The target is a DUF2383 domain-containing protein from Chloroflexota.

Target sequence: MNIEMQIILEVSNQAENFYEDALMLGDHAAYALKAGHRSQMTGLENIAESALKASDVLDYVKRQTARFSYWRQDFPHPEAAPGSFGERLKVYLEVELAKKRDVICKDKLKIGNTTDEDRRIRRKVYLSLMRQFLRNMIAQYEYRVSFDEKSKKGA

Starting binder sequence: SVPEHIAFIDKLSSLGLDLDELKALLAELRKQMEKVVEELEATPDKDGKRLQQLIDQYRRIQNREYVTRIFIYYAKIEEEARAKQ

Co-folded model of the target and the binder:
Amino acid sequence: MNIEMQIILEVSNQAENFYEDALMLGDHAAYALKAGHRSQMTGLENIAESALKASDVLDYVKRQTARFSYWRQDFPHPEAAPGSFGERLKVYLEVELAKKRDVICKDKLKIGNTTDEDRRIRRKVYLSLMRQFLRNMIAQYEYRVSFDEKSKKGA
Amino acid sequence: SVPEHIAFIDKLSSLGLDLDELKALLAELRKQMEKVVEELEATPDKDGKRLQQLIDQYRRIQNREYVTRIFIYYAKIEEEARAKQ
């Protein structure tokens, strides 16, 4: 099995471990952005798909959080972690997905971080995790906002 | 990508599946994902075109599995809310 395919399958297995986190942040996104700022989620997905480095995705989240007040909205949900949407997303991508990258690389791919090839593979794993998490989060965002749009059109 | 999620959300909404039907759909989608993994494992590494087709198929099914889980999540919340009345 080639390395690209193995990364996709291992990332898919790890997605079970972030299912509820993606729902919570997707709900936070829907609260913070509503349907009116849907282009922000489209832009995020496009950056994740086109990025060559994890820092490109993290920099985008940081920039949007600095630029737009709706990225800085807290989630008034009793089970939500504290912090704005942008801050919570950035921390999740930086901390939780980096842990999952380390688990995949060490335990499944049996690679370290000492050669250029190891670092290249680790970068691909991390980006693939970010892409899968963001697809899951954005699917939840779309689910939540789609009913709002239909209700407005129907009224 | 994004249009595929919207289309499947619309399809599931229109079907009006109950919790048991949604769980059956989830099990079927997971079975299909397992089948694609078996085909991936049986496909020679040199057959890159076939491998890419299987990866694309896996991702499409995985997206549907995830959307189905969203519907199940809310069906369970609604059931729990009724039980508290």

All structures and binding outcomes here are predictions based on scoring a modeled interface, not measurements.

Trial 1 makes the mutation I9K in binder helix 1, where isoleucine rests against target Y143. The variant is predicted to bind worse than the start and has no reliable bound arrangement. A charged side chain probably suits this aromatic neighbor poorly.

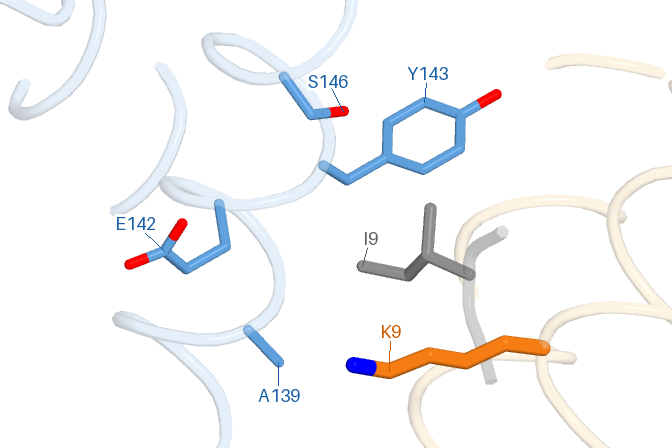
I9K overlaid on the earlier pose near target A139, E142, Y143 and S146, with the old side chain gray, the new one orange and target residues blue. These views use one predicted model apiece and draw its polar contacts as dashes; the text follows the consensus of the predictions, so the two can differ.

Trial 2 combines H5Y and R59Y. Binder H5 touches target A139, while R59, in helix 3, lies near the similarly charged target R135. Predicted affinity falls. The variant cannot be placed with confidence, and neither tyrosine can be blamed individually.

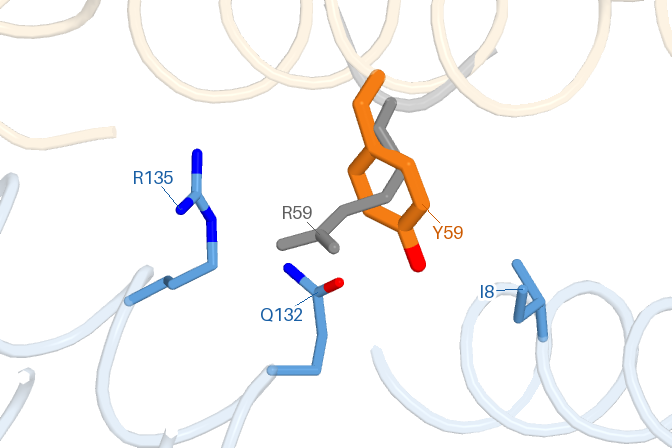
R59Y overlaid on the earlier pose near target I8, Q132 and R135.

Trial 3 introduces S13A in helix 1, where serine makes no consistent target contact. The variant is inferior to the start by the score. Its placement is uncertain, so contacts offer no explanation.

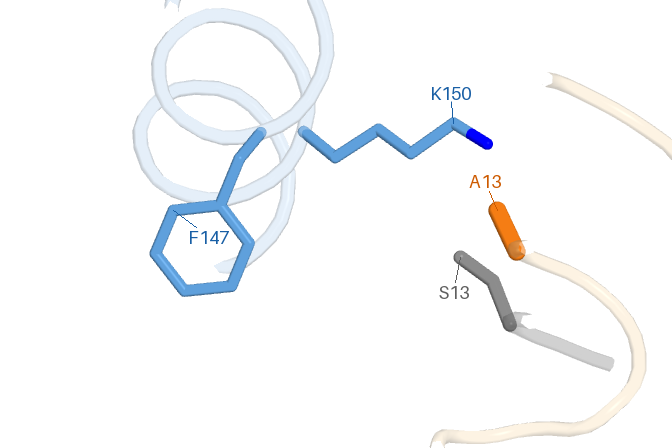
S13A near target F147 and K150.

Trial 4 replaces the same unengaged serine through S13F. Predicted affinity rises sharply, and this variant becomes the current lead. The phenylalanine lies against target Y143, S146, F147 and K150, suggesting that a large nonpolar ring reaches an aromatic patch that serine and alanine cannot.

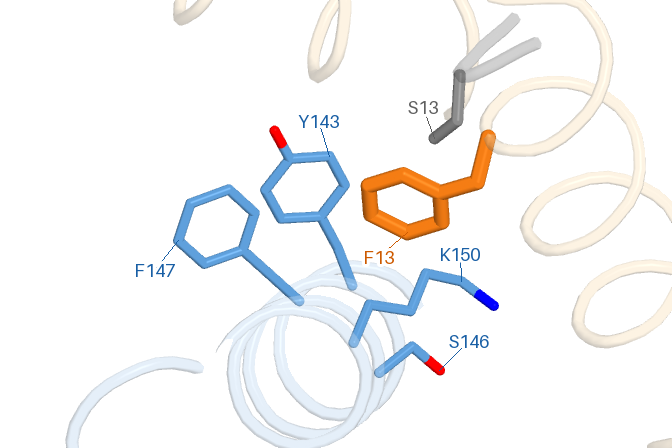
S13F with target Y143, S146, F147 and K150.

Trial 5 tests I70M in helix 3, where isoleucine contacts target A139, Q140 and Y143. The variant is predicted to bind far worse. Methionine keeps those partners and adds a backbone hydrogen bond with target Y19, so the contacts leave the loss unexplained. The stiffer, branched isoleucine may fit better.

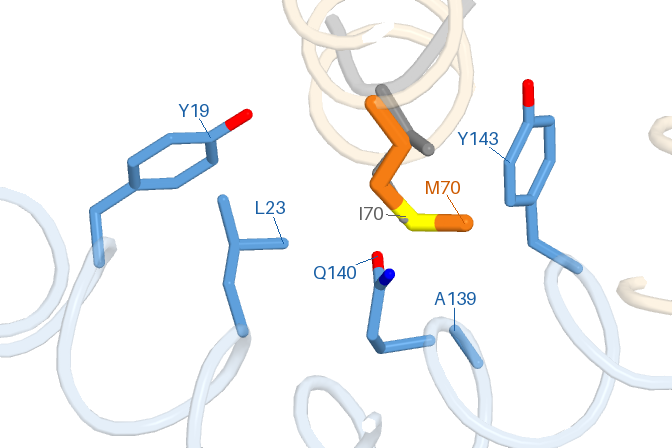
I70M with target Y19, L23, A139, Q140 and Y143.

Trial 6 makes F13D, replacing the ring that covers target Y143, S146, F147 and K150. Predicted affinity falls steeply. Aspartate forms a salt bridge with target K150, which apparently cannot compensate for the lost packing.

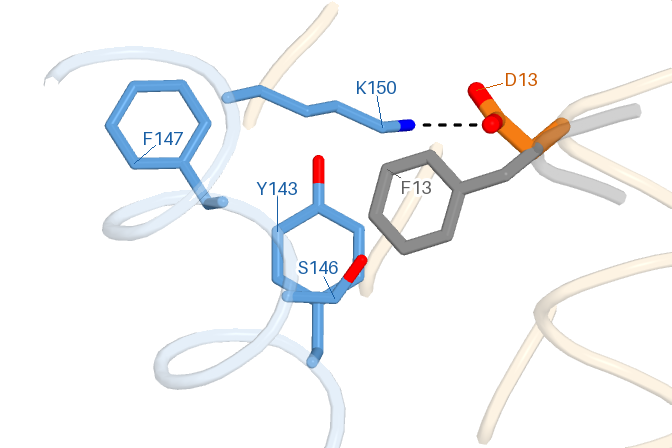
F13D with target Y143, S146, F147 and K150.

Trial 7 introduces H5I, where the current lead's histidine only grazes target E45 and A139. Predicted affinity is essentially unchanged, and the mutation is not kept. Isoleucine settles against target A139, a small surface that probably offers little to gain.

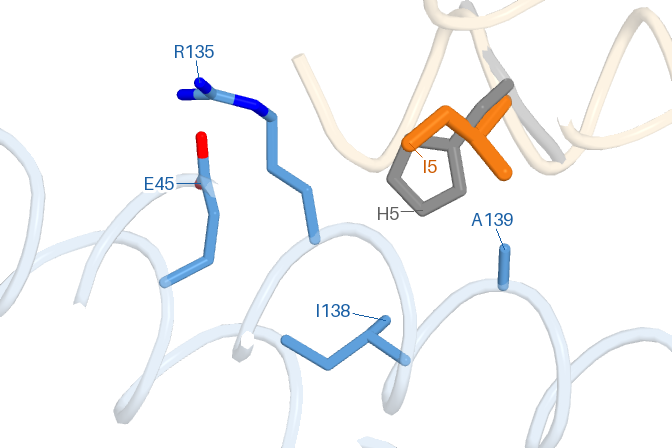
H5I near target E45, R135, I138 and A139.

Trial 8 pairs H5R with I9R, replacing that lightly engaged histidine and an isoleucine that now contacts target A139 and E142. The pair is far inferior by the score. Binder R5 forms salt bridges with target E45 and E142, and binder R9 hydrogen-bonds to target S146 and the E142 backbone. Binder F13 loses contact with S146. Lost nonpolar packing may outweigh the polar gains, though neither mutation is isolated.

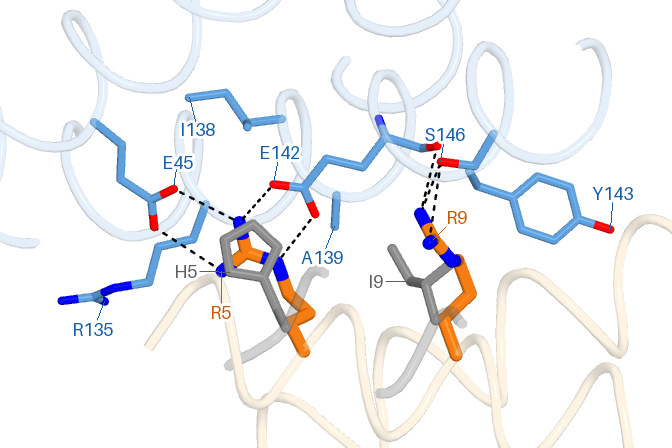
H5R and I9R near target E45, A139, E142, Y143 and S146.

Trial 9 makes R59L, removing the positive charge beside target R135. The variant is predicted to bind about as well as the current lead, which stays. Leucine touches target I8, but neither that contact nor relief of charge repulsion seems to matter much.

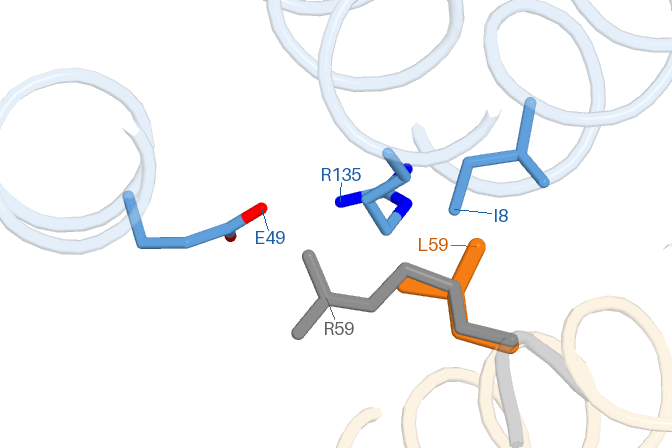
R59L near target I8, E49 and R135.

Trial 10 combines R59L with Y66I, replacing both the arginine near target R135 and a helix 3 tyrosine that contacts target Y19, N136 and A139. Predicted affinity rises, and both mutations enter the current lead. Binder L59 brushes target I8 and R135, I66 meets target N136, and binder Q62 gains a hydrogen bond to target Q132. Since R59L alone is neutral, Y66I probably supplies the benefit, alone or with L59, perhaps by letting the helix sit more snugly.

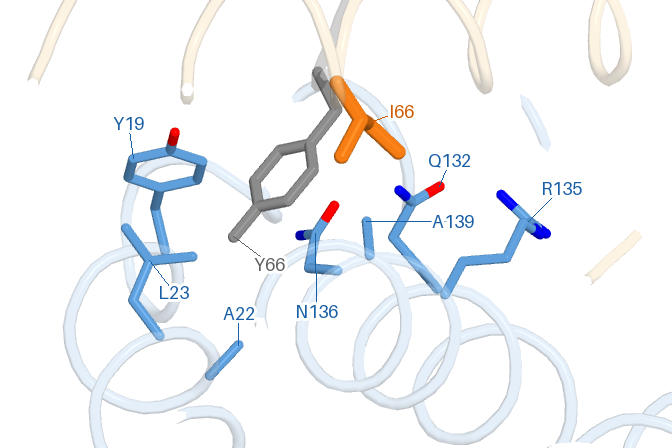
Y66I near target Y19, Q132, R135, N136 and A139.

Trial 11 tests L59W, where leucine makes only glancing contact with target I8 and R135. The variant is predicted to bind far worse. No dependable complex emerges, possibly because tryptophan is too bulky for this space.

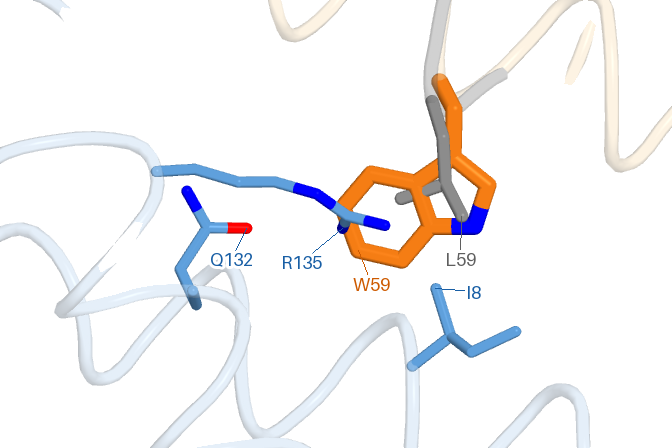
L59W near target I8, Q132 and R135.

Trial 12 introduces V2H at the start of helix 1. Valine contacts target T42, E45 and E142, with a backbone hydrogen bond to E45. The variant is comparable by the score and is not kept. Histidine reaches target R38 and adds hydrogen bonds to T42 and E142, which may merely replace bonds to water.

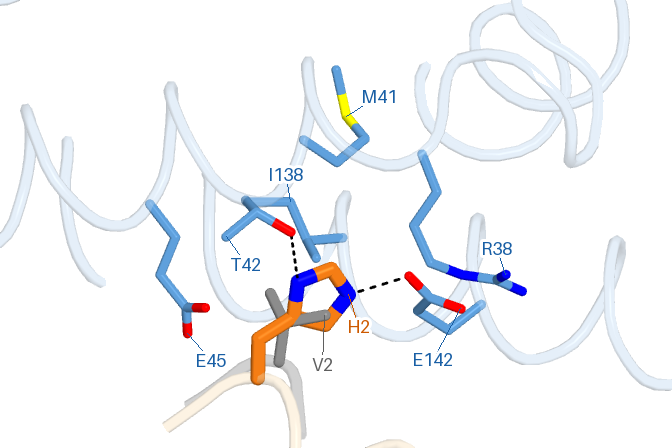
V2H with target R38, T42, E45 and E142.

Trial 13 makes L59F at the leucine that skims target I8 and R135. Predicted affinity falls sharply. The ring packs against both, but binder Q62 loses its hydrogen bond to R135, and binder Y58 its packing against target S12. Bulk here may displace neighboring contacts, consistent with the tryptophan and tyrosine variants.

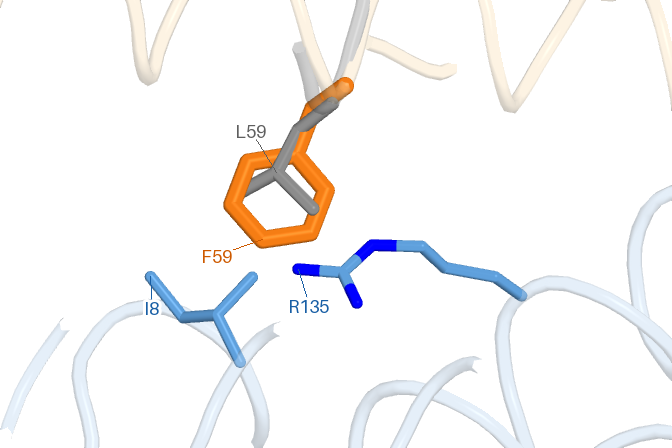
L59F with target I8 and R135.

Trial 14 tests L40Y in helix 2, where leucine rests on target M5. The variant is superior by the score and becomes the current lead. Tyrosine retains M5 while touching and hydrogen-bonding to target N2, and binder Y73 gains contact with target L23. These additions apparently outweigh contacts lost between binder L51 and target M5, and between binder Y58 and target S12.

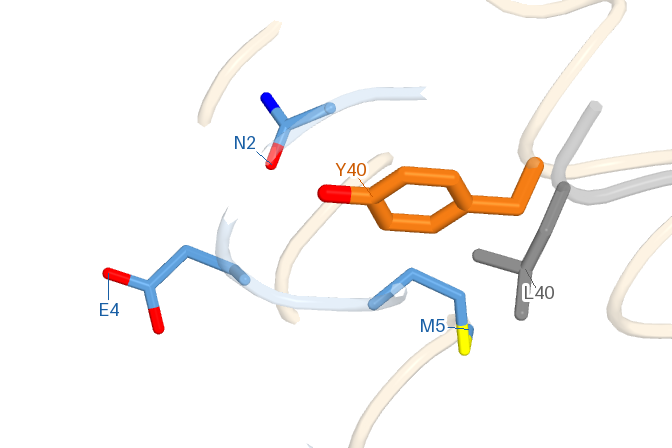
L40Y near target N2, E4 and M5.

Trial 15 combines H5T and D10Q in helix 1. The histidine touches target A139, and the aspartate forms a salt bridge with target K150. Predicted affinity holds roughly steady, and neither mutation is kept. Threonine preserves the A139 contact while glutamine finds no lasting partner, so the bridge seems dispensable, unless new packing between binder V2 and target E45 offsets its loss.

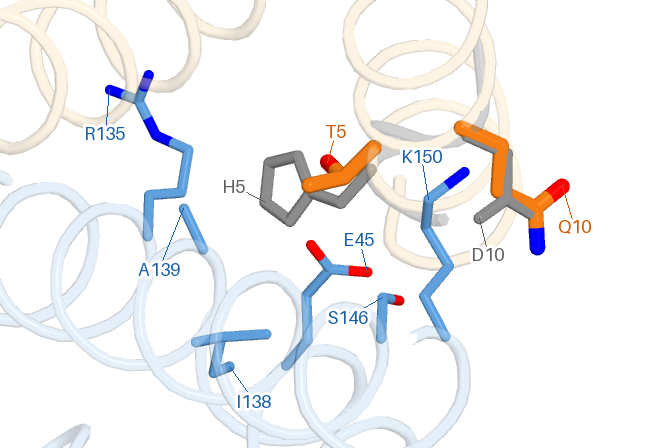
H5T and D10Q near target E45, A139, S146 and K150.

Trial 16 makes D45E in a binder loop, where aspartate scarcely reaches target N2. The variant is predicted to bind about equally well, and the current lead stands. Glutamate has the same charge and the same marginal contact, which likely explains the tie.

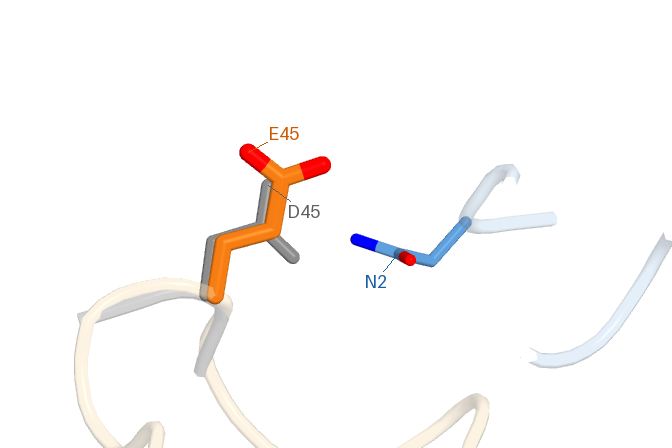
D45E near target N2.

Trial 17 pairs I9Y with F13Y. The isoleucine contacts target E142 and Y143, and the phenylalanine spans target Y143, S146, F147 and K150. The pair is far inferior by the score. Binder Y9 lies against Y143 and S146, while Y13 keeps only K150. The two tyrosines may compete for one patch, but their effects cannot be separated.

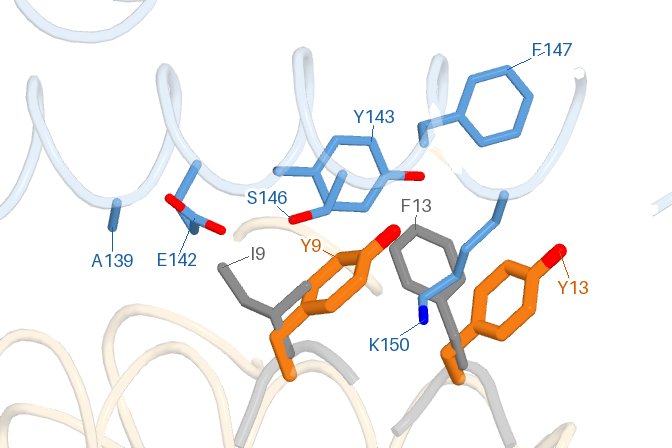
I9Y and F13Y near target E142, Y143, S146, F147 and K150.

Trial 18 introduces I55Y and Y73W in helix 3, where the old residues touch target I8 and L23, respectively. Predicted affinity falls. Both contacts survive, and the tryptophan also reaches target Y19 and E20, but binder Y40 loses its hydrogen bond to target N2. Other contacts appear elsewhere, so the larger residues may shift the binder without improving its fit.

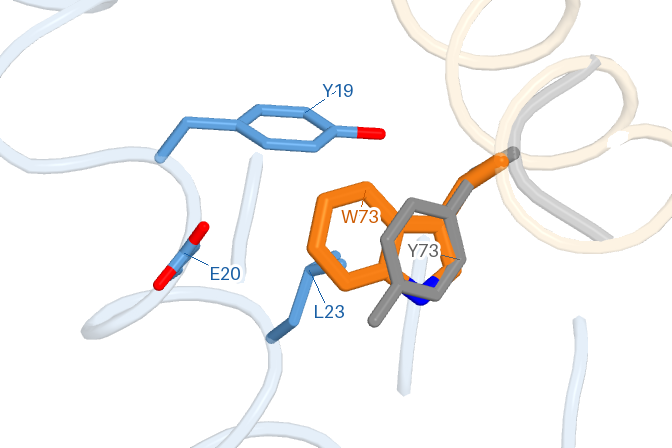
Y73W with target Y19, E20 and L23.

Trial 19 combines I9F and I70V. Binder I9 contacts target E142 and Y143, while I70 contacts target L23, A139, Q140 and Y143. The variant is predicted to bind worse. Phenylalanine adds A139 and valine loses L23, while binder D10 and Q62 lose their polar links to target K150 and R135. Crowding at position 9 or underfilling at position 70 could be responsible.

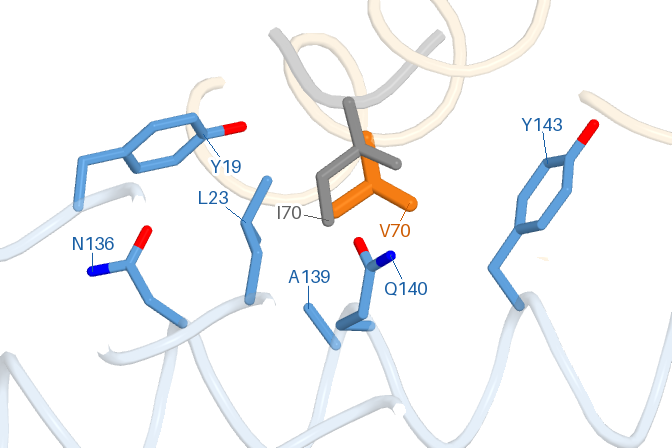
I70V near target L23, A139, Q140 and Y143.

The best design overall comes from trial 14. It carries S13F, L40Y, R59L and Y66I and is predicted to bind far better than the start, with a confidently modeled interface.

Final binder sequence: SVPEHIAFIDKLFSLGLDLDELKALLAELRKQMEKVVEEYEATPDKDGKRLQQLIDQYLRIQNREIVTRIFIYYAKIEEEARAKQ

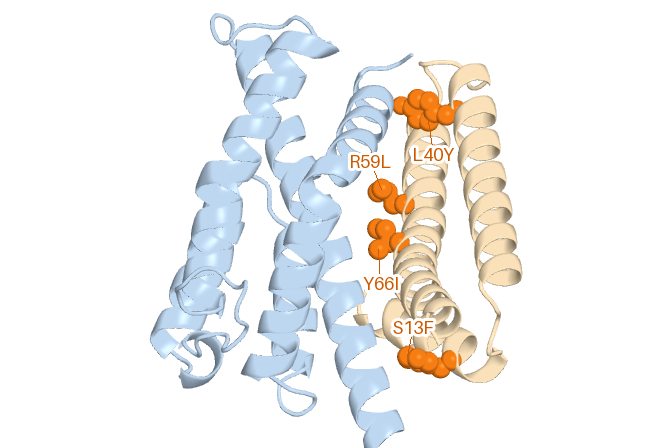
The final complex, with the target pale blue, the binder pale orange and side chains that differ from the start as orange spheres.

The predictions favor closely fitted nonpolar packing around target Y143 and F147. The clearest preference is phenylalanine at binder position 13, supported by isoleucines at 9 and 70. At position 40 they favor tyrosine, which can both cover target M5 and hydrogen-bond to target N2. Beside target R135 and N136, they favor the moderately sized binder pair L59 and I66.

The final model also includes polar links from binder Q62 to target S12 and R135, from R69 to target E16, and from Y74 to target Q140 and R144, although no trial mutates these residues. Binder positions 2, 5, 10 and 45 tolerate some substitutions without predicted gain. The predictions argue against charge at positions 9 and 13, aromatic bulk at 59, and replacing isoleucine at 70. On this surface, an added salt bridge or hydrogen bond is not expected to make up for lost packing on the aromatic patch.